# A nanobody against a PepSY domain-containing protein

The target was a PepSY domain-containing protein from Alphaproteobacteria.

Target sequence: MSTAVFGLFSSFGGLVANAQTSDVEDVKNLLAAQVRDQGHTCDEPQSATKEENLSKPDEEVWDLECEDATYRVKLVPDMAAEIEKIE

Starting nanobody, numbered sequentially along the chain: QVQLQESGGGLVQAGGSLRLTCALSERSPSIVALGWFRQPPGKEREFVASLIPILRSTHYTDSVKGRFTISRDNAENTLYLQMNSLKTEDTAVYYCAAALVLTISDSELFDYWGQGTQVTVSS

A model of the two together, with the target as the first chain:
Amino acid sequence: MSTAVFGLFSSFGGLVANAQTSDVEDVKNLLAAQVRDQGHTCDEPQSATKEENLSKPDEEVWDLECEDATYRVKLVPDMAAEIEKIE
Amino acid sequence: QVQLQESGGGLVQAGGSLRLTCALSERSPSIVALGWFRQPPGKEREFVASLIPILRSTHYTDSVKGRFTISRDNAENTLYLQMNSLKTEDTAVYYCAAALVLTISDSELFDYWGQGTQVTVSS
């Protein structure tokens, strides 16, 4: 049941690929827009990763890799996202 | 312009449940965050819960964790707040709001607001 169901979901590559592509592109584009809106460059966003180890229940951390640098985007309560360039 | 309208408020006994609904007038790809805020009697408006759909993340103020659930129905373009185990301190006017930028709870970054719906929890 578990493996077969997961495997069947994988064999629907077109649907899974579309969902994965949409999710990855949407997150990447959202973070890049935020980084640029807050005054950073972010040349050609390449990937976005949630940093589970750095995230807390009230602080969500994402790393956005751009061609020029990596930007750490921290979502914190009651303020704008904190952005750190970590090249 | 997106317009927000809350419904579902009312009078409820402590320990009870209530489900708030926020209808959005249109689907807008520019909306980044959706949230619920409340203003208790004689107090400033405070954050309750938020949802960032693209990141699949939800956040709650400490006093409602485990009791309130924020969710969204894309098909009906509707935001919900399920409120369980209600307490008298939950009495407030509840507002839904939308932001065009990433924010968890900064009310100054939410550009669109509903009119509010009253929730009164009696002991």
């Amino acid at each position: 049941m578990s493996t077969a169901v997961f495997g069947l979901f994988s064999s629907f590559g077109g649907l899974v690929a579309n969902a994965q592509t949409s999710d990855v592109e949407d997150v990447k584009n959202l973070l890049a827009a935020q980084v640029r809106d807050q005054g950073h460059t972010c040349d050609e966003p390449q990937s976005a990763t949630k940093e589970e180890n750095l995230s807390k229940p009230d602080e969500e951390v994402w790393d956005l890799e751009c061609e020029d640098a990596t930007y750490r985007v921290k979502l914190v309560p009651d303020m704008a996202a904190e952005i750190e360039k970590i090249e | 312009q997106v317009q927000l309208q809350e419904s579902g408020g009312g009078l409820v006994q402590a320990g009870g449940s209530l489900r708030l609904t926020c209808a959005l007038s249109e689907r807008s790809p520019s909306i980044v965050a959706l949230g619920w805020f409340r203003q208790p009697p004689g107090k400033e408006r405070e954050f309750v819960a938020s949802l960032i759909p693209i990141l699949r993340s939800t956040h709650y103020t400490d006093s409602v964790k485990g009791r309130f659930t924020i969710s969204r129905d894309n098909a009906e373009n509707t935001l919900y707040l399920q409120m369980n185990s209600l307490k008298t301190e939950d009495t407030a006017v509840y507002y839904c709001a939308a932001a065009l930028v990433l924010t968890i709870s900064d009310s100054e970054l939410f550009d669109y607001w509903g009119q509010g719906t009253q929730v009164t929890v009696s002991s």

All structures and changes in binding described here were computed, and none was checked by experiment.

## The contact faces of CDR2 and CDR3

The first step, Leu55Tyr/Leu102Met, gave a far poorer predicted binder than the starting design, our initial baseline. In CDR2, Leu55 had packed against the target's Val27, Leu30 and Trp62. In CDR3, Leu102 had rested on target Leu30, Gln34 and Leu75, with a backbone hydrogen bond to Gln34. The variant could not be placed reliably on the target. A bulky phenol or a flexible methionine may have fitted these leucine sites badly, but the two effects could not be separated.

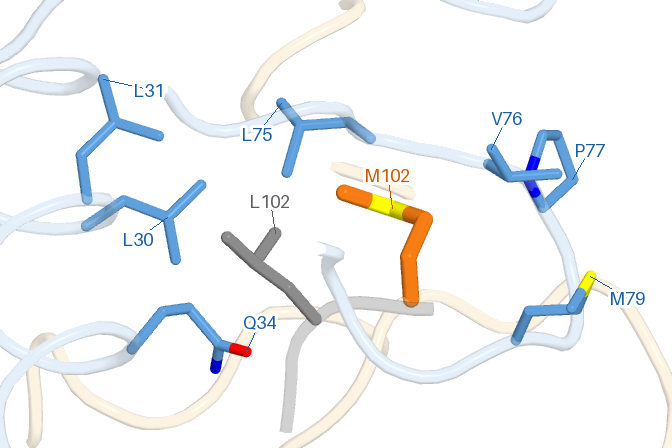
Leu102Met near target Leu30, Gln34 and Leu75, with the old side chain in gray, the new one in orange and target residues in blue. The close-ups each come from a single predicted structure, whose polar contacts are dashed; a bond that most other predictions lack is treated as absent in the text.

Arg56Asn/Ser57Lys, in CDR2, was predicted to impair binding severely. Arg56 had formed a salt bridge with target Asp23, and Ser57 a hydrogen bond with target Glu60. No trustworthy complex emerged. Lysine might seem a natural partner for glutamate, but it may have been too long for a site that serine reached directly.

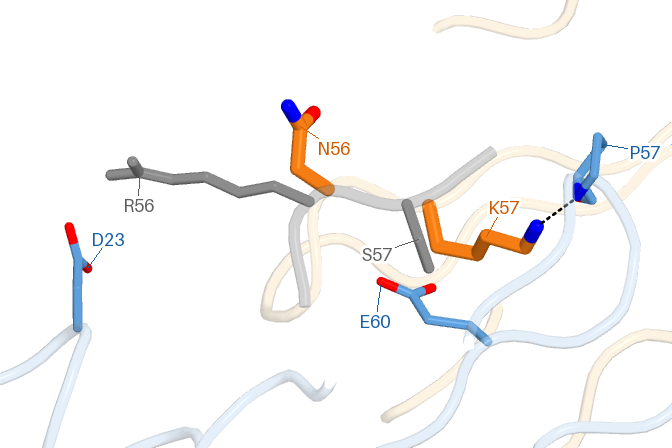
Arg56Asn/Ser57Lys with target Asp23, Pro57 and Glu60.

With Ile54Gly/Asp106Arg, the nanobody was a much poorer predicted binder. Ile54 of CDR2 had covered Asp26, Val27 and Leu30 on the target's helix, while Asp106 of CDR3 had lain against target Asp78 and Met79. Arginine offered a complementary charge, yet the variant had no dependable binding mode. Stripping away the isoleucine side chain plausibly cost more than any charge pairing could repay.

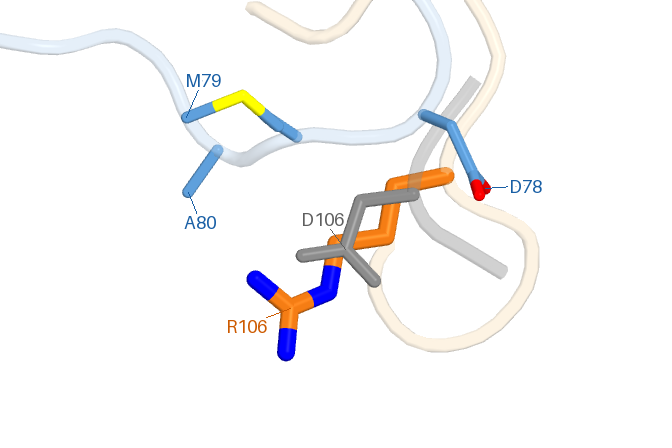
Asp106Arg beside target Asp78, Met79 and Ala80.

The single replacement Ile104Lys was predicted to impair binding greatly. This CDR3 isoleucine had packed on target Leu75 and Val76, and with lysine the model no longer settled on a convincing complex. The likely problem was a charged group on a nonpolar surface, where it would shed water without compensation.

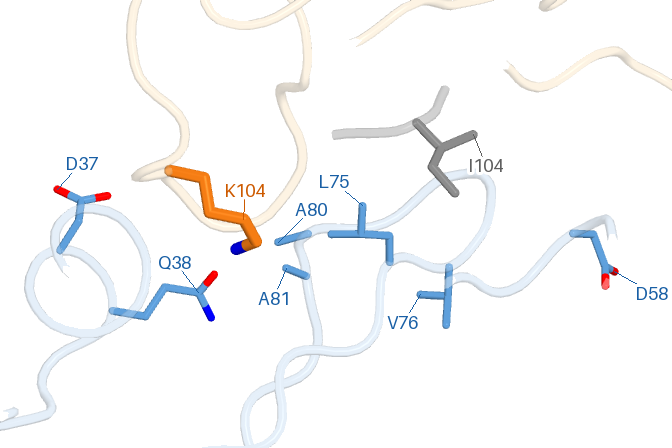
Ile104Lys, laid onto the earlier design's pose, near target Leu75 and Val76.

Ile52Met/Ile104Val left predicted binding essentially unchanged, and the baseline stayed. Ile52 in CDR2 had only grazed target Leu30 and Leu75, whereas methionine packed properly on Leu75. Val104 kept the isoleucine's contacts and added target Pro77. Meanwhile, the nanobody's His59 gained packing on target Asp58 but lost its hydrogen bond to Glu60, so gains and losses may have cancelled.

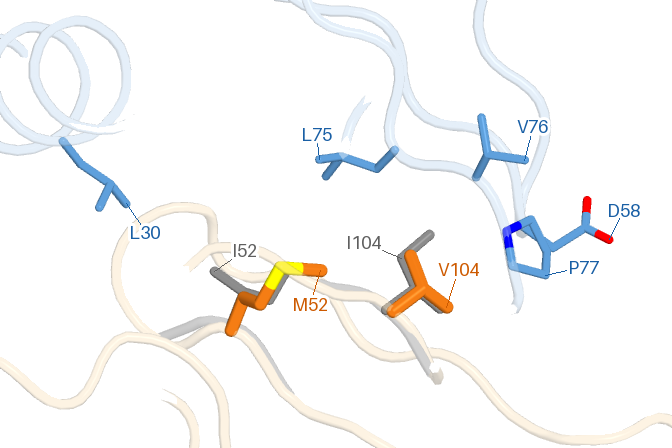
Ile52Met/Ile104Val with target Leu30, Leu75, Val76 and Pro77.

His59Gly produced a far poorer predicted binder. This CDR2 histidine had made hydrogen bonds to the backbone of target Pro57 and to Glu60, and without it the nanobody's position became uncertain. Since the previous step had tolerated losing the Glu60 bond, the Pro57 bond, the ring's bulk or its support of the local backbone probably mattered too.

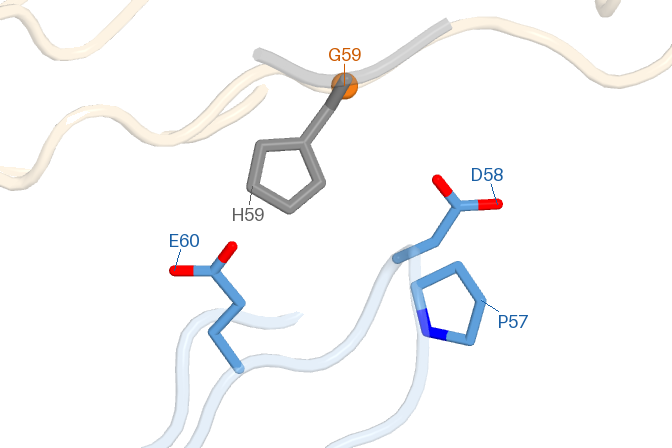
His59Gly opposite target Pro57, Asp58 and Glu60.

## CDR3 at the target's Gln34 and Leu75–Met79 stretch

Val101Thr/Asp111Val was predicted to improve binding and became the baseline. In CDR3, Val101 had merely brushed target Gln34 and Asp37. Threonine, similar in shape but carrying a hydroxyl, formed a hydrogen bond with Gln34. That bond was the most visible explanation, although position 111, which made no stable target contact before or after, could have contributed indirectly.

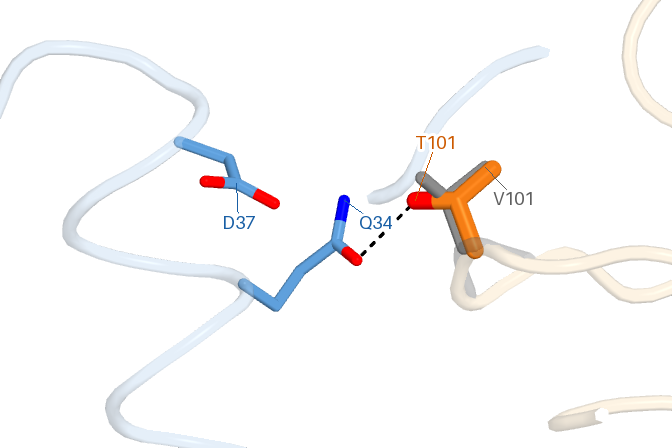
Val101Thr beside target Gln34 and Asp37.

Next, Thr101Ile/Ile104Ala yielded a poorer predicted binder than this new baseline. Isoleucine could not keep the hydrogen bond to target Gln34, and alanine only skimmed target Leu75, Val76 and Met79. Elsewhere, the nanobody's Thr103 gained a hydrogen bond to the Met79 backbone, but its His59 lost the bond to target Glu60 and its Asp62 approached the like-charged target Asp58. Either replacement could have been costly.

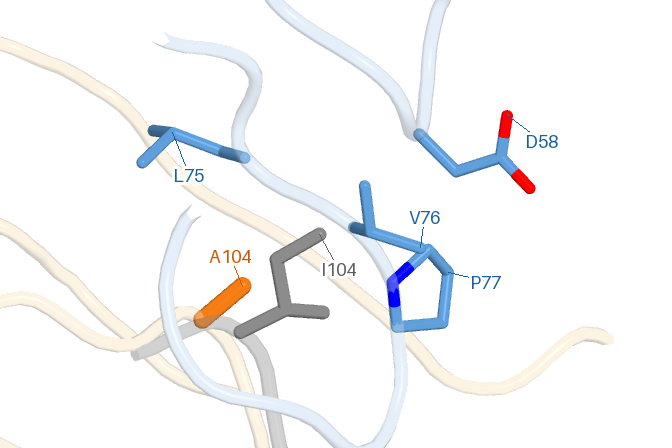
Ile104Ala near target Leu75, Val76 and Pro77.

Leu55Ile/Thr103Ser was predicted to impair binding. Ile55 still reached target Val27 and Trp62 but no longer packed on Leu30, suggesting that the position of the side chain's branch mattered. Ser103 lost threonine's faint contact with target Met79. The nanobody's His59 traded target Glu60 for Asp58, its Lys65 formed a salt bridge with Asp58, and its Ile104 reached target Pro77, but these additions apparently did not compensate.

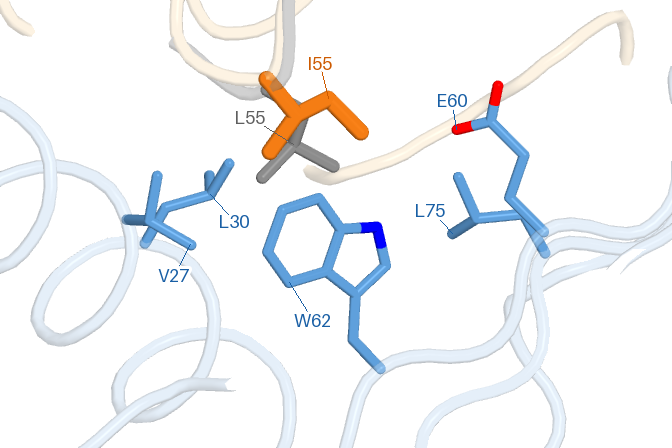
Leu55Ile among target Val27, Leu30 and Trp62.

The Ile104Val/Ser105Ala variant was a poorer predicted binder. Valine again added target Pro77 to its packing. Ser105 had hydrogen-bonded to the backbone of target Asp78, whereas alanine packed on Pro77 and made a backbone-to-backbone bond with it. The nanobody's Lys65 and Asp62 both came near target Asp58, one attracting and one repelling, and His59 lost its bond to Glu60. Valine had been tolerated in an earlier pair, so suspicion fell on losing the serine, though this was not isolated.

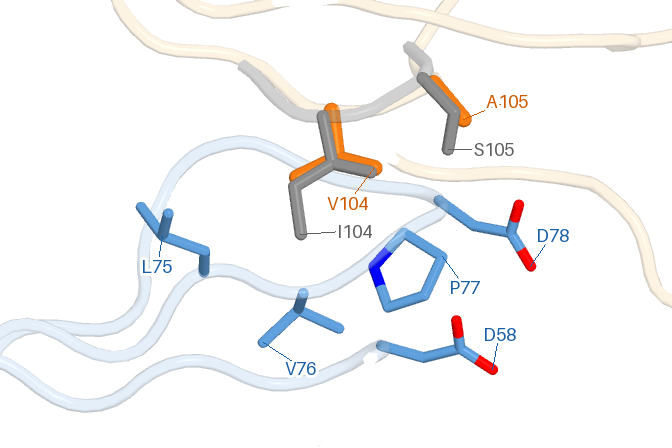
Ile104Val/Ser105Ala along target Leu75, Val76, Pro77 and Asp78.

Asp106Ala alone was predicted to improve binding, and it was carried forward. Alanine packed on target Asp78 and Met79, just as aspartate had. The gain probably came from removing a carboxylate that, in the starting design, had sat close to the negative charge of Asp78.

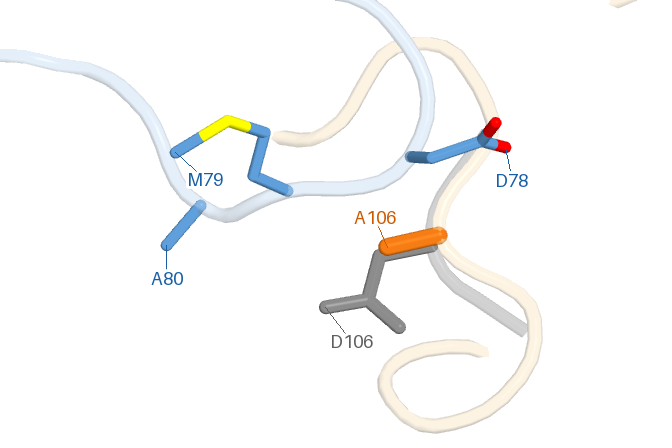
Asp106Ala against target Asp78 and Met79.

## CDR2 on the target's helix

Ile52Met/Leu55Ile made the nanobody a much poorer predicted binder. In the baseline, Ile52 lay lightly against target Leu30 and Leu75, and Leu55 bridged Val27, Leu30 and Trp62. Each replacement had appeared earlier in a well-defined complex, but this combination gave none. Isoleucine's incomplete fit at 55 may have been compounded by the nearby methionine, although the contacts did not explain so large a drop.

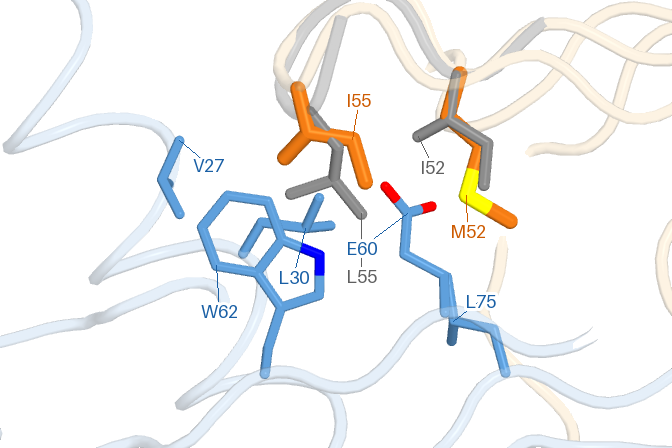
Ile52Met/Leu55Ile, laid onto the earlier design's pose, with target Val27, Leu30, Trp62 and Leu75.

For Ile52Trp/Ile54Leu, the prediction was severely impaired binding, with no reliable placement on the target. Tryptophan may have been too large for the space beside target Leu30 and Leu75. Alternatively, leucine may have failed to reproduce the fit of Ile54 over target Asp26, Val27 and Leu30.

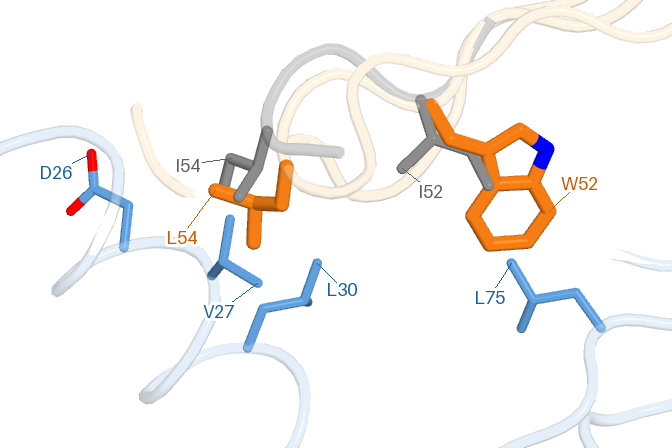
Ile52Trp/Ile54Leu, laid onto the earlier design's pose, with target Asp26, Val27, Leu30 and Leu75.

Arg56Gly/Phe110Tyr gave a better predicted binder, which took over as the baseline. Glycine gave up the salt bridge to target Asp23, and CDR3 position 110 had no persistent target contact with either ring. The nanobody's Leu102 picked up packing on target Leu30, as seen in the starting design. Glycine may have eased the CDR2 turn, or tyrosine may have steadied CDR3. Either way, the salt bridge was dispensable here, which pointed toward Ser57Lys as the likelier liability in the second step.

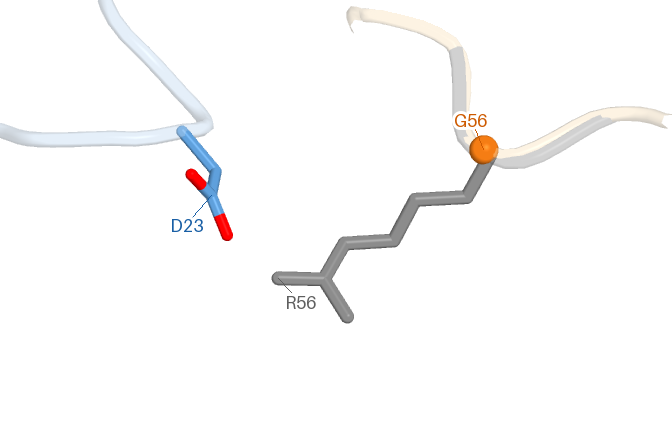
Arg56Gly near target Asp23.

Leu55Asn/Leu109Phe was predicted to impair binding drastically, and the model found no credible complex. Asparagine put a polar amide where leucine had covered target Val27, Leu30 and Trp62, a probable mismatch. Phenylalanine also enlarged a CDR3 side chain that had packed on target Ala80, so the blame could have been shared.

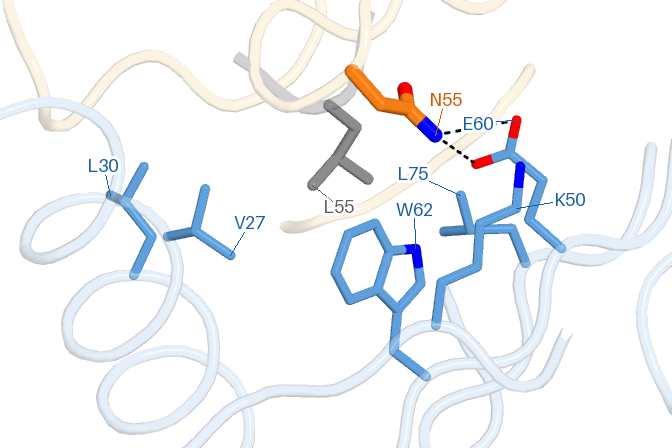
Leu55Asn facing target Val27, Leu30 and Trp62.

## The edges of the interface

With Ala33Thr in CDR1 and Leu100Glu in CDR3, the nanobody was a better predicted binder, and both replacements joined the baseline. Neither position held a lasting contact with the target before or after. An effect on loop conformation was possible, but the contacts offered no explanation.

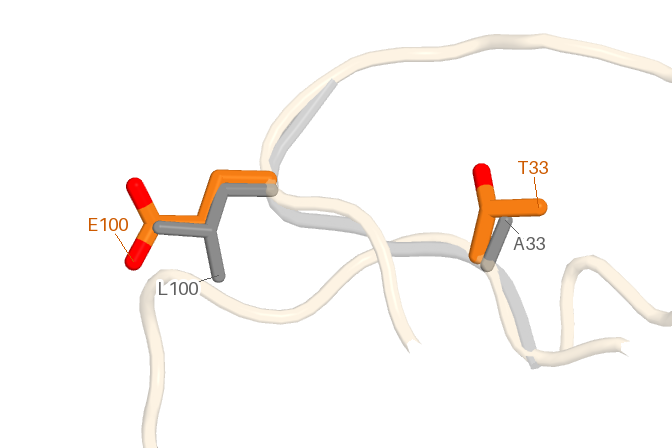
Ala33Thr/Leu100Glu, with no target residue close enough to be drawn.

Ala106Phe made no appreciable difference to predicted binding, so alanine remained. The ring packed on the same target residues, Asp78 and Met79. This suggested that the site had room to spare, and that shedding the negative charge had mattered more than size.

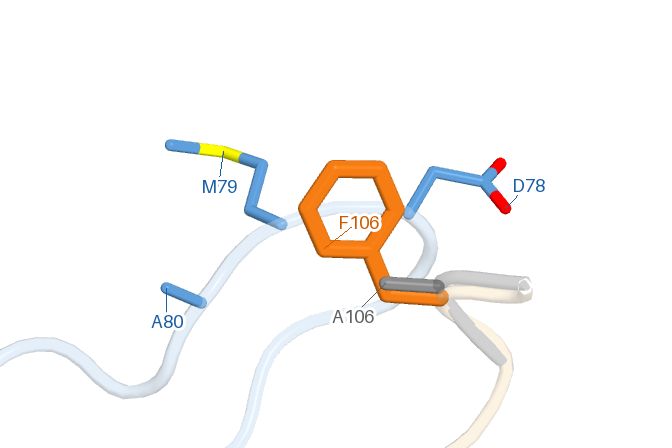
Ala106Phe beside target Asp78, Met79 and Ala80.

## The interface as a whole

The best design carried Ala33Thr/Arg56Gly/Leu100Glu/Val101Thr/Asp106Ala/Phe110Tyr/Asp111Val. It was a far better predicted binder than the starting nanobody, with a confidently modelled interface.

Final sequence: QVQLQESGGGLVQAGGSLRLTCALSERSPSIVTLGWFRQPPGKEREFVASLIPILGSTHYTDSVKGRFTISRDNAENTLYLQMNSLKTEDTAVYYCAAAETLTISASELYVYWGQGTQVTVSS

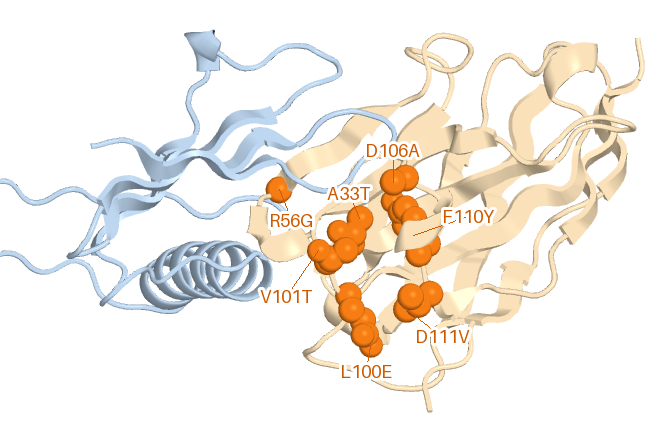
The final complex, with the target in pale blue, the nanobody in pale orange and side chains that differ from the start as orange spheres.

The predictions favored closely fitting aliphatic side chains over the target's Val27, Leu30, Trp62, Leu75 and Val76. The nanobody supplied these through Ile54, Leu55, Leu102 and Ile104, flanked by Val32 on target Leu30 and Leu109 on target Ala80. Every variant that changed position 54, 55 or 102 fared worse, although each carried a second replacement.

Around this core, the predictions favored short hydrogen-bonding side chains and a histidine: Ser57 for target Glu60, His59 for target Pro57 and Glu60, Thr101 for target Gln34, and Ser105 for target Asp78. Position 106 did best uncharged, whether small or aromatic, and position 56 needed no salt bridge. The clearest things to avoid were lysine at 104, glycine at 59 and a carboxylate at 106, next to the target's Asp78.